# A Helical Minibinder on a Sigma Factor: A Walk Through the Substitutions

Let us begin with the surface the binder covers. It is mostly greasy, built from leucines, isoleucines, valines and tyrosines along several helices, with a few charged residues around them. It belongs to the sigma-24 subunit of RNA polymerase, an ECF-family protein from Sphingobacterium; sigma factors guide the polymerase to promoters.

Target sequence: MDDRQLLVLFSDVKEGNRQAFSFLYEHTWRRVYDLALAKTRDEAEAKDILQEIYIRLWDKREQLIIQTNLEAYLYRMTKHEIIRRMETSLSVAKKTDIYRLAIDQLSHSLDSSLEAKELRLKWQDEIAKLPEKQRDIYKLHYEQDYSIREIAQEMGVAEQTVKNQLVTANRKIRMVMEASLLFYVLTLYN

The binder is a 65-residue minibinder with three helices. Helices 1 and 3 carry most of the contact.

Starting binder sequence: MNIKLVNFMEVMIKILEAIDEDEQAEELERIIEAYESNDHLSEEDLLAMMRMIKTILDYIFDNPD

Co-folded model of the target and the binder:
């Protein structure tokens, strides 16, 4: 199955087609497993990584931006997951991991809270308001762990263009997140 | 005492530890203990929390790579 056929299949997966997801898994899982096994040298851990990768792919299917090559994306997800597991004891984490930790922890710590849900929706709305190219670059970086170089290659633009777009997007989103978090703390304080 | 505020501070501690800001994480632990004991968050402690939020956001958004 070639890259374009896999992308069409993923389009069906994004719409919630479970049979398409099973078919995608059957045609892609071996490379993911082989990479995980080669790096961890532990079959049980490699199976856990395999499961995590496809659970994440399914759970995030509607938000994922995969423009050219699904297998390359899966390989990258797997490499990053392996690195994350190896770095759990490291003193300094990646910025994108901290971004996701912040989003996930705020969502879970205030699970049924109206205030937490409103914060998450406000952040998502501000991201959605970004110009389309800027929004895609922001999501590739923070939600899909693409480096500036990887985004530049994926989109066919200069690295400096990607960096400039991220800096602009970061400034807008940071300002909204900071204001929202401060307001939330003040609301809880009172 | 607002348990949601305590939970928020505990999330901040996890994040501060993950970005190697252990001294700020320890300061926030002391702020939680004082808040739980006194049912009151001093203006100084509130300002410290705001500074810690800025530290976290600086880490996330400054100098993308």
């Amino acid at each position: 199955m070639d890259d374009r056929q896999l992308l069409v299949l993923f389009s069906d997966v994004k719409e919630g087609n479970r049979q398409a997801f099973s078919f995608l898994y059957e045609h892609t899982w071996r490379r993911v497993y082989d990479l995980a096994l080669a790096k961890t040298r532990d079959e049980a851990e490699a199976k856990d990584i395999l499961q995590e990768i496809y659970i994440r792919l399914w759970d995030k299917r509607e938000q994922l931006i995969i423009q050219t090559n699904l297998e390359a994306y899966l390989y990258r997800m797997t490499k990053h997951e392996i690195i994350r597991r190896m770095e759990t004891s490291l003193s300094v984490a990646k910025k994108t991991d901290i971004y996701r930790l912040a989003i996930d922890q705020l969502s879970h710590s205030l699970d049924s809270s109206l205030e937490a849900k409103e914060l998450r929706l406000k952040w998502q709305d501000e991201i959605a308001k970004l110009p389309e190219k800027q929004r895609d670059i922001y999501k590739l970086h923070y939600e899909q762990d693409y480096s500036i170089r990887e985004i530049a290659q994926e989109m066919g633009v200069a690295e400096q263009t990607v960096k400039n777009q991220l800096v602009t997007a970061n400034r807008k989103i940071r300002m909204v997140m900071e204001a929202s978090l401060l307001f939330y703390v003040l609301t809880l304080y009172n | 005492m607002n348990i949601k505020l305590v939970n928020f501070m505990e999330v901040m501690i996890k994040i501060l530890e993950a970005i190697d800001e252990d001294e700020q994480a320890e300061e926030l632990e002391r702020i939680i203990e004082a808040y739980e004991s006194n049912d009151h968050l001093s203006e100084e402690d509130l300002l410290a929390m705001m500074r810690m939020i800025k530290t976290i956001l600086d880490y996330i958004f400054d100098n993308p790579d």

Every structure and every binding outcome in this talk is computed from models, and none has been measured.

In the starting design, helix 1 of the binder lays Phe8 against the target's Leu106, Leu181, Tyr184 and Val185. Helix 3 ends with Phe61, surrounded by the target's Tyr99, Tyr138, Tyr142, Ile173 and Met177. Each trial changes the parent, meaning the best design so far.

## Trial 1: Leu5→Arg/Asp62→Gln

If Leu5→Arg/Asp62→Gln is made, the binder is predicted to bind the target worse. The parent stays. In helix 1, Leu5 rests on the target's Leu188; Arg5 still does, and adds a salt bridge with Glu115. In the loop after helix 3, residue 62 keeps its backbone hydrogen bond to the target's Lys95. Elsewhere, binder Asn2 loses its hydrogen bond to the backbone of Leu188. Perhaps a charged side chain suits this greasy patch poorly, but the pair does not isolate position 5.

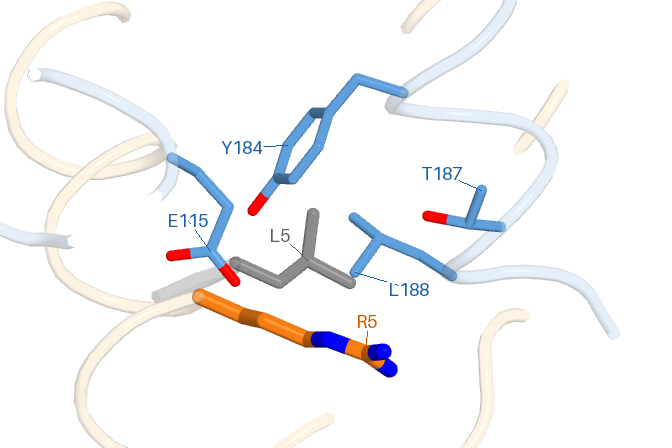
Leu5→Arg near the target's Glu115, Tyr184, Thr187 and Leu188, with the old side chain in gray, the new one in orange and the target's residues in blue. The close-ups each come from a single predicted structure, whose polar contacts are dashed; the text goes by what most predictions agree on, which may be fewer bonds.

## Trial 2: Asp58→Ser/Pro64→Val

Should Asp58→Ser/Pro64→Val be made, recognition of the target is expected to continue unaltered. The parent stays. Asp58, in helix 3, forms a salt bridge with the target's Arg174; Ser58 only grazes that residue. In the C-terminal loop, Val64 keeps Pro64's contacts with Leu166 and Val167 and adds Lys163. The backbone hydrogen bonds of binder Tyr59 to Lys95 and of Asp65 to Ile148 disappear, while Asn63 gains one to Lys95. The salt bridge may contribute little overall, or the new contacts may offset its loss.

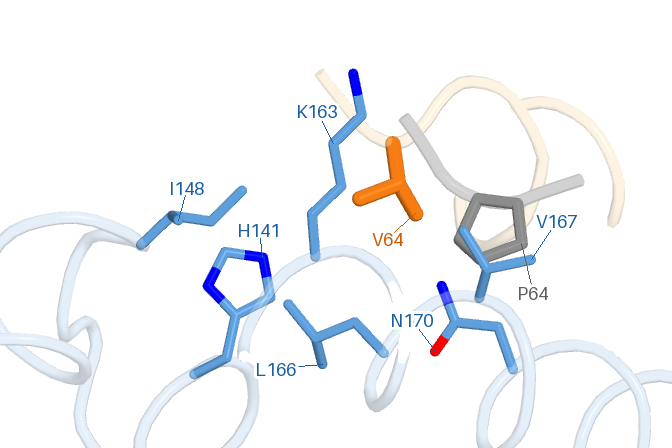
Pro64→Val beside the target's His141, Ile148, Lys163, Leu166, Val167 and Asn170.

## Trial 3: Leu57→Ile/Asp65→Glu

The binder is changed by Leu57→Ile/Asp65→Glu. What follows for binding, by prediction, is impairment. The parent stays. Leu57 sits in helix 3 against the target's Arg174, Met177 and Glu178. Ile57 keeps all three and adds Leu181, while Glu65 keeps the backbone hydrogen bond to Ile148. On paper nothing is lost, so the contacts do not explain the drop.

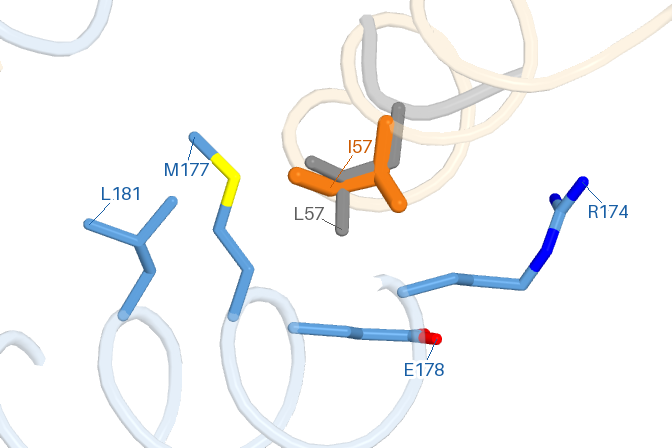
Leu57→Ile against the target's Arg174, Met177, Glu178 and Leu181.

## Trial 4: Lys4→Arg/Tyr59→Gln

If Lys4→Arg/Tyr59→Gln is made, the binder is predicted to bind the target worse. The parent stays. In helix 1, Lys4 has a salt bridge with the target's Glu115; Arg4 keeps it, adds another with Glu118, and gains a hydrogen bond to Tyr184. In helix 3, Tyr59's side chain bonds to the backbone of Ala93, its own backbone bonds to Lys95, and its ring lies on Lys95 and Ile98. Gln59 retains only a glancing touch on Ile98, and the whole binder moves. The losses at 59 probably outweigh the gains at 4, though the two are not separated.

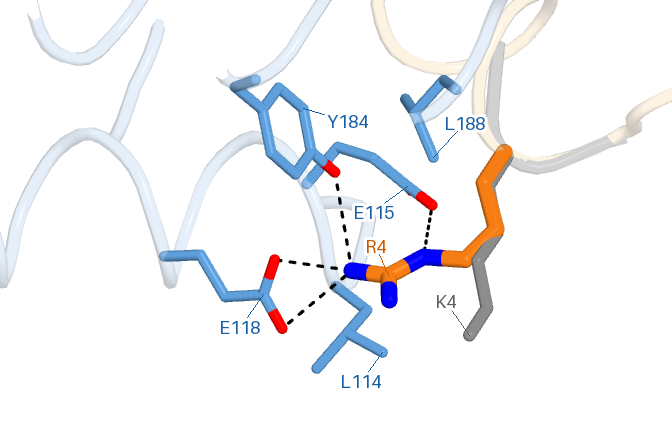
Lys4→Arg near the target's Leu114, Glu115, Glu118, Tyr184 and Leu188.

## Trial 5: Leu41→Tyr/Leu46→Ala

Should Leu41→Tyr/Leu46→Ala be made, recognition of the target is expected to deteriorate. The parent stays. Leu41, in a loop, touches the target's Tyr189 and holds it with a backbone hydrogen bond. Tyr41 reaches both Leu188 and Tyr189 but loses that bond. In helix 3, Leu46 covers Leu186, whereas Ala46 meets Tyr189 instead. Alanine's small side chain may leave Leu186 less well covered, but either substitution could be responsible.

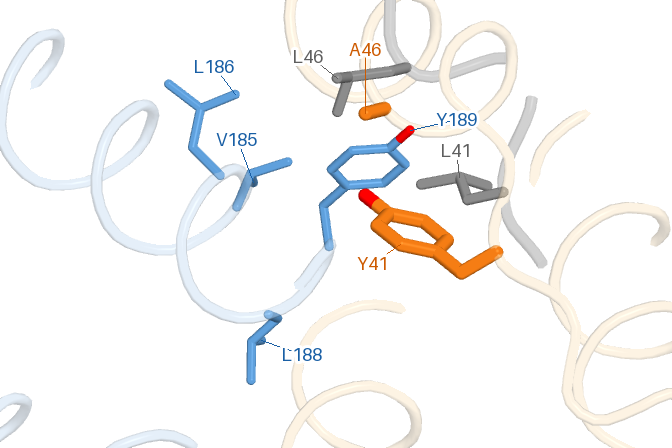
Leu41→Tyr and Leu46→Ala near the target's Val185, Leu186, Leu188 and Tyr189.

## Trial 6: Lys14→Arg/Lys54→Phe

The binder is changed by Lys14→Arg/Lys54→Phe. What follows for binding, by prediction, is no net effect. The parent stays. Lys14, in helix 1, just brushes the target's Gln105; Arg14 makes a hydrogen bond to it. Lys54, in helix 3, sits near Arg174, positive beside positive. Phe54 removes that clash of charge and lies against Glu178 and Leu182. Both changes look helpful, and the contacts do not say why nothing comes of them.

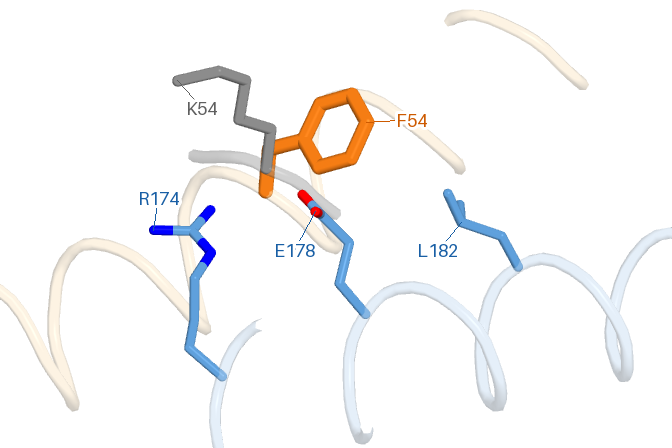
Lys54→Phe beside the target's Arg174, Glu178 and Leu182.

## Trial 7: Leu57→Gln/Phe61→His

If Leu57→Gln/Phe61→His is made, the binder is predicted to bind the target much worse. The parent stays. Both residues lie in helix 3. Leu57 covers the target's Arg174, Met177 and Glu178; Phe61 fills the pocket around Tyr99, Tyr138, Tyr142 and Ile173, and its backbone bonds to Asn170. The model cannot place the variant reliably, so there are no new contacts to read. Two more polar side chains on greasy ground are a likely cause, with the blame undivided.

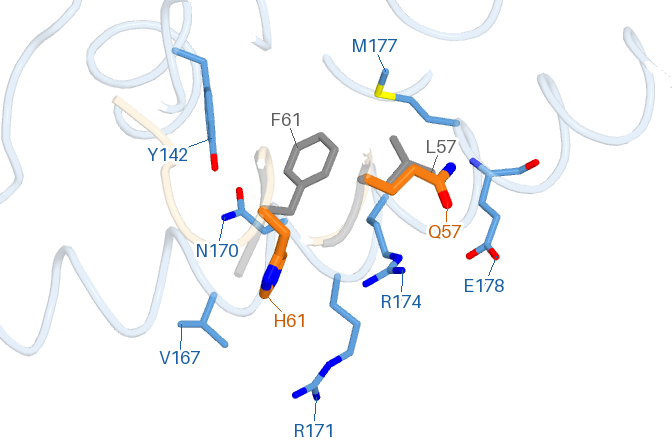
Phe61→His and Leu57→Gln, shown on the earlier pose, near the target's Tyr142, Val167, Asn170, Arg171, Arg174, Met177 and Glu178.

## Trial 8: Leu57→Met/Phe61→Ala

Should Leu57→Met/Phe61→Ala be made, recognition of the target is expected to deteriorate sharply. The parent stays. The same two helix 3 positions change, this time to nonpolar residues. Again the model offers no dependable placement. Methionine is still large and greasy, but alanine is far smaller than phenylalanine, so an underfilled pocket around 61 is the likelier problem. The pair cannot prove it.

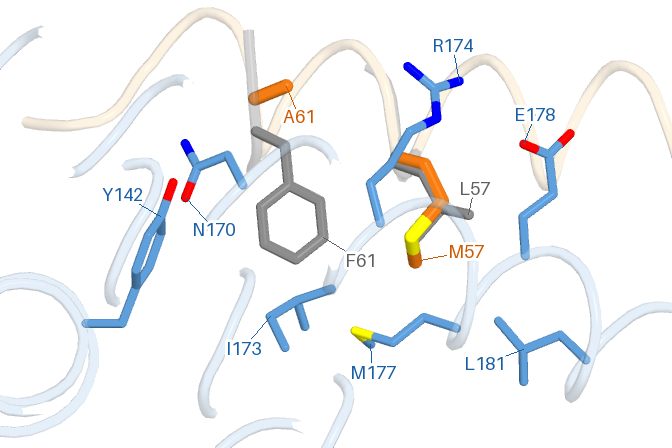
Phe61→Ala and Leu57→Met, shown on the earlier pose, near the target's Tyr142, Asn170, Ile173, Arg174, Met177, Glu178 and Leu181.

## Trial 9: Leu46→Phe/Tyr59→Met

The binder is changed by Leu46→Phe/Tyr59→Met. What follows for binding, by prediction, is severe impairment. The parent stays. Phe46 keeps Leu186 and adds the target's Val185 and Tyr189. Met59 holds no steady contact at all, so Tyr59's bonds to Ala93 and Lys95 are gone, along with its packing on Lys95 and Ile98. Methionine has neither the ring nor the hydroxyl of tyrosine, which may be why the site empties; the share due to Phe46 is unknown.

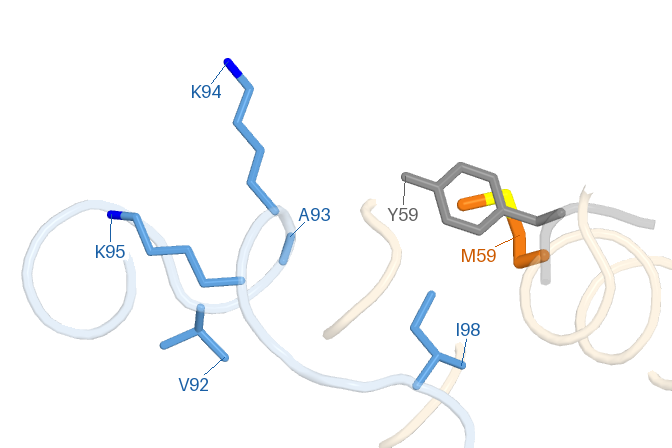
Tyr59→Met near the target's Val92, Ala93, Lys94, Lys95 and Ile98.

## Trial 10: Val11→Ile/Ile15→Leu

If Val11→Ile/Ile15→Leu is made, the binder is predicted to bind the target better. Both substitutions are carried forward in a new parent. In helix 1, residue 11 still meets the target's Gln105, and residue 15 still meets Leu101 and Ala102. Elsewhere, binder Leu5 now reaches Tyr189 and Leu57 reaches Leu181. Isoleucine is slightly larger than valine, and leucine is isoleucine rearranged, so a better fit is plausible. Which substitution matters more stays open.

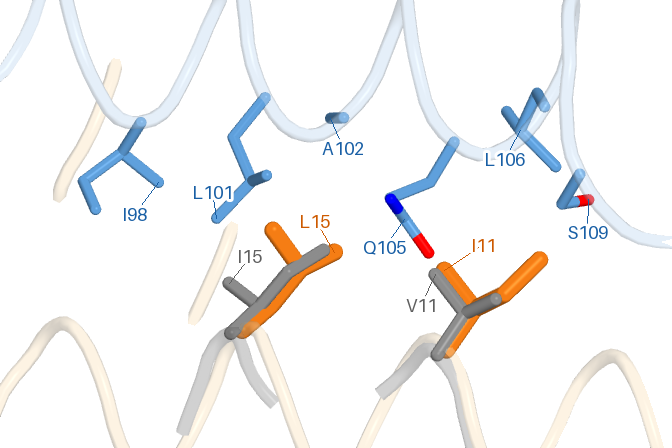
Ile15→Leu and Val11→Ile near the target's Ile98, Leu101, Ala102, Gln105, Leu106 and Ser109.

## Trial 11: Tyr59→Asp/Phe61→Glu

Should Tyr59→Asp/Phe61→Glu be made, recognition of the target is expected to deteriorate sharply. The parent stays. Asp59 forms a salt bridge with the target's Lys95, and Glu61 forms one with Arg174. In exchange, Tyr59's bond to Ala93 goes, and so does Phe61's contact with Tyr99, Tyr138 and Tyr142. The binder moves, and Phe8, Leu15 and Ile19 each lose a contact. The new salt bridges probably cannot repay the loss of two aromatic side chains.

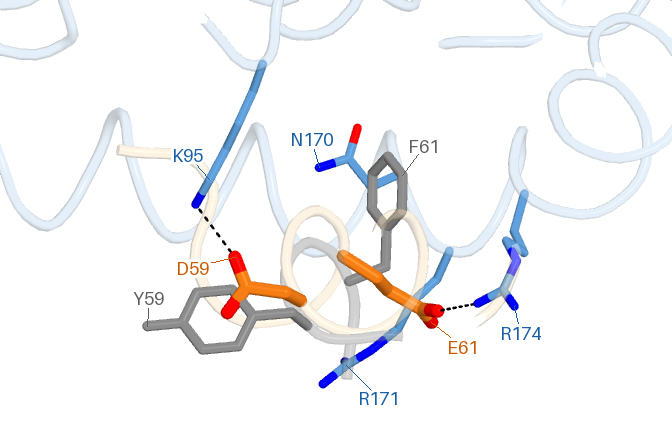
Phe61→Glu and Tyr59→Asp near the target's Lys95, Asn170, Arg171 and Arg174.

## Trial 12: Phe8→Trp/Asp62→Leu

The binder is changed by Phe8→Trp/Asp62→Leu. What follows for binding, by prediction, is severe impairment. The parent stays. In helix 1, Trp8 keeps the target's Leu181 and Tyr184, gives up Leu106 and Val185, and turns to Glu115, Leu119 and Leu188. Leu62 lies on Lys95, but its backbone now bonds to Asn170 instead. The binder is displaced, and the backbone bonds of Tyr59 and Phe61 are lost. Tryptophan may simply be too large here, although Leu62 shares the suspicion.

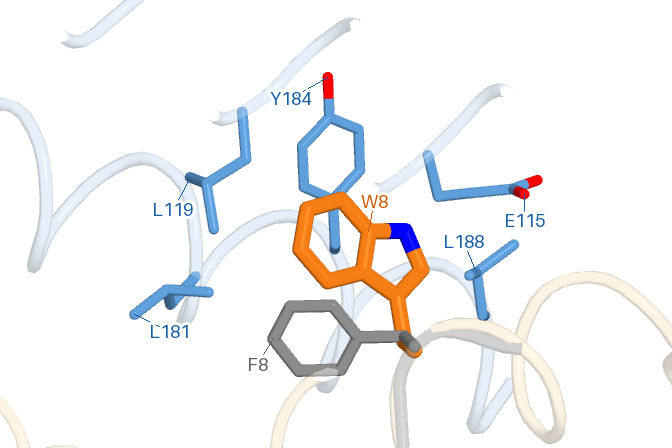
Phe8→Trp near the target's Glu115, Leu119, Leu181, Tyr184 and Leu188.

## Trial 13: Met49→Val/Pro64→Leu

If Met49→Val/Pro64→Leu is made, the binder is predicted to bind the target equally well. The parent stays. In helix 3, residue 49 only skims the target's Val185 before and after. Leu64 trades Leu166 for Lys163, keeps Val167, and gains a backbone hydrogen bond to Lys163. The backbone bonds from Tyr59 and Asp65 vanish. Gains and losses seem to cancel at this end of the binder.

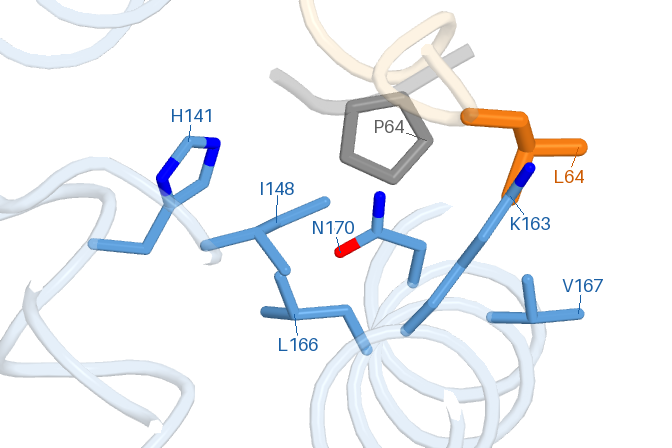
Pro64→Leu near the target's His141, Ile148, Lys163, Leu166, Val167 and Asn170.

## Trial 14: Leu41→Met/Pro64→Val

Should Leu41→Met/Pro64→Val be made, recognition of the target is expected to continue unaltered. The parent stays. Met41 keeps both the contact with the target's Tyr189 and the backbone hydrogen bond to it. Val64 again adds Lys163 to Leu166 and Val167. Binder Leu5 loses Tyr189, and Asp65 loses its bond to Ile148. One flexible, greasy side chain replaces another at 41, which plausibly explains the calm.

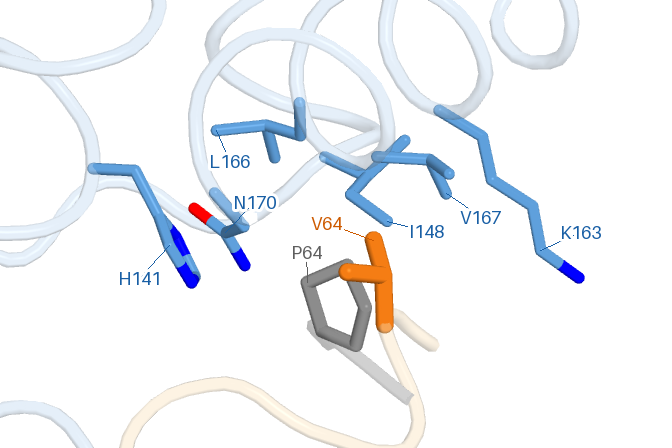
Pro64→Val near the target's His141, Ile148, Lys163, Leu166, Val167 and Asn170.

## Trial 15: Leu15→Arg/Asp20→Glu

The binder is changed by Leu15→Arg/Asp20→Glu. What follows for binding, by prediction, is severe impairment. The parent stays. Leu15 sits in helix 1 against the target's Leu101 and Ala102; Asp20, in the loop beyond, merely skirts Val92. The model finds no trustworthy placement for the variant. A positive charge set against two nonpolar residues is the probable cause, since Asp20→Glu preserves charge at a marginal position.

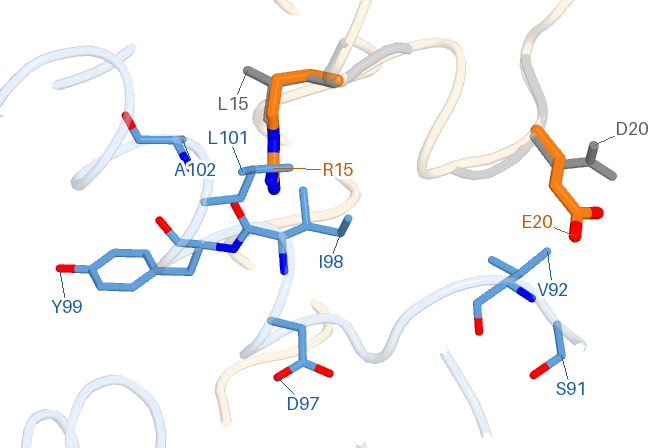
Leu15→Arg and Asp20→Glu, shown on the earlier pose, near the target's Ser91, Val92, Asp97, Ile98, Tyr99, Leu101 and Ala102.

## Trial 16: Lys4→Glu/Met50→Phe

If Lys4→Glu/Met50→Phe is made, the binder is predicted to bind the target better. Both substitutions are carried forward in a new parent. Glu4 gives up the salt bridge with the target's Glu115 and now sits near it, negative beside negative, yet it gains hydrogen bonds to Ser113 and Tyr184 and stays on Leu188. In helix 3, Phe50 keeps Leu182 and Leu186 and adds Val185. The larger aromatic side chain may cover this greasy strip better, but the gain cannot be divided between the two.

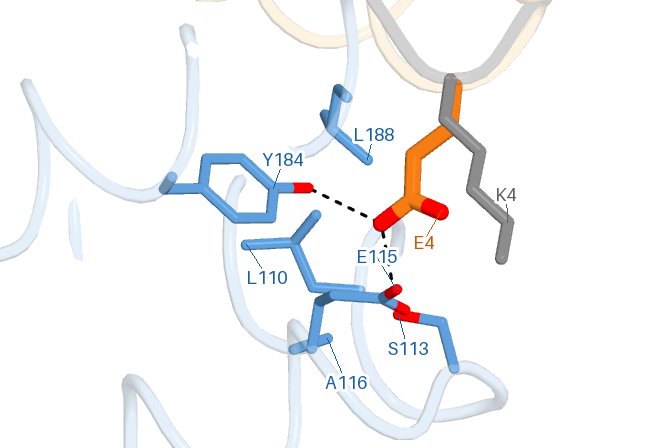
Lys4→Glu near the target's Leu110, Ser113, Glu115, Ala116, Tyr184 and Leu188.

## Trial 17: Phe61→Ile/Asn63→Lys

Should Phe61→Ile/Asn63→Lys be made, recognition of the target is expected to deteriorate sharply. The parent stays. Phe61 once more leaves its pocket of target tyrosines, and Asn63, in the loop, had only a light touch on Lys95. The model cannot settle the variant into a reliable position. Isoleucine is greasy but has no ring, so hydrophobicity alone may not satisfy this pocket; Lys63, facing another lysine, clouds the verdict.

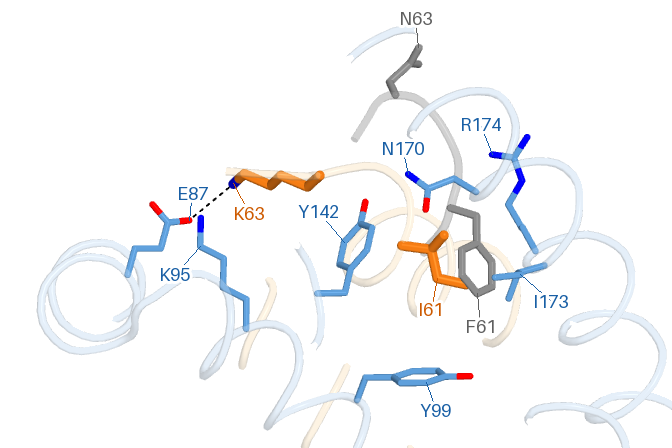
Phe61→Ile and Asn63→Lys near the target's Glu87, Lys95, Tyr99, Tyr142, Asn170, Ile173 and Arg174.

## What this target wants

The best design overall is the parent from trial 16, predicted to bind better than the start. It carries Lys4→Glu, Val11→Ile, Ile15→Leu and Met50→Phe.

Best binder sequence: MNIELVNFMEIMIKLLEAIDEDEQAEELERIIEAYESNDHLSEEDLLAMFRMIKTILDYIFDNPD

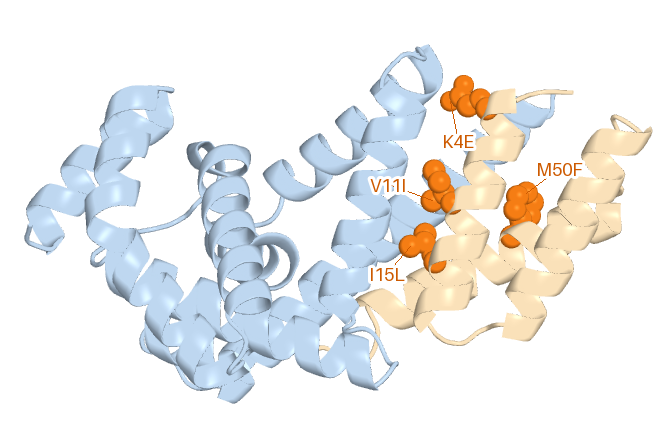
The whole final complex, with the target in pale blue, the binder in pale orange and the side chains that differ from the start as orange spheres.

The predictions favor an aromatic anchor at the end of helix 3. Phe61 is the clearest case: histidine, alanine, glutamate and isoleucine all accompany large losses, though always with a partner substitution. Tyr59 looks nearly as demanding, since glutamine, methionine and aspartate all accompany losses; it offers both a ring and a hydrogen bond to the backbone of Ala93. At position 8, phenylalanine is the safer choice over tryptophan.

Along helix 1, the predictions favor medium-sized greasy side chains, with isoleucine at 11 and leucine at 15. Arginine at 5 or 15 accompanies a loss, so charge on this face is best avoided. On helix 3, leucine at 57 and phenylalanine at 50 look suitable, the latter with its credit shared with Glu4.

The edges are more forgiving. Position 64 accepts proline, valine or leucine, and position 41 accepts methionine but perhaps not tyrosine. Replacing the salt bridge at Asp58 costs nothing visible in its one paired test. The broad lesson, still a prediction, is to fill the greasy pockets first and not to expect new salt bridges to pay for emptying them.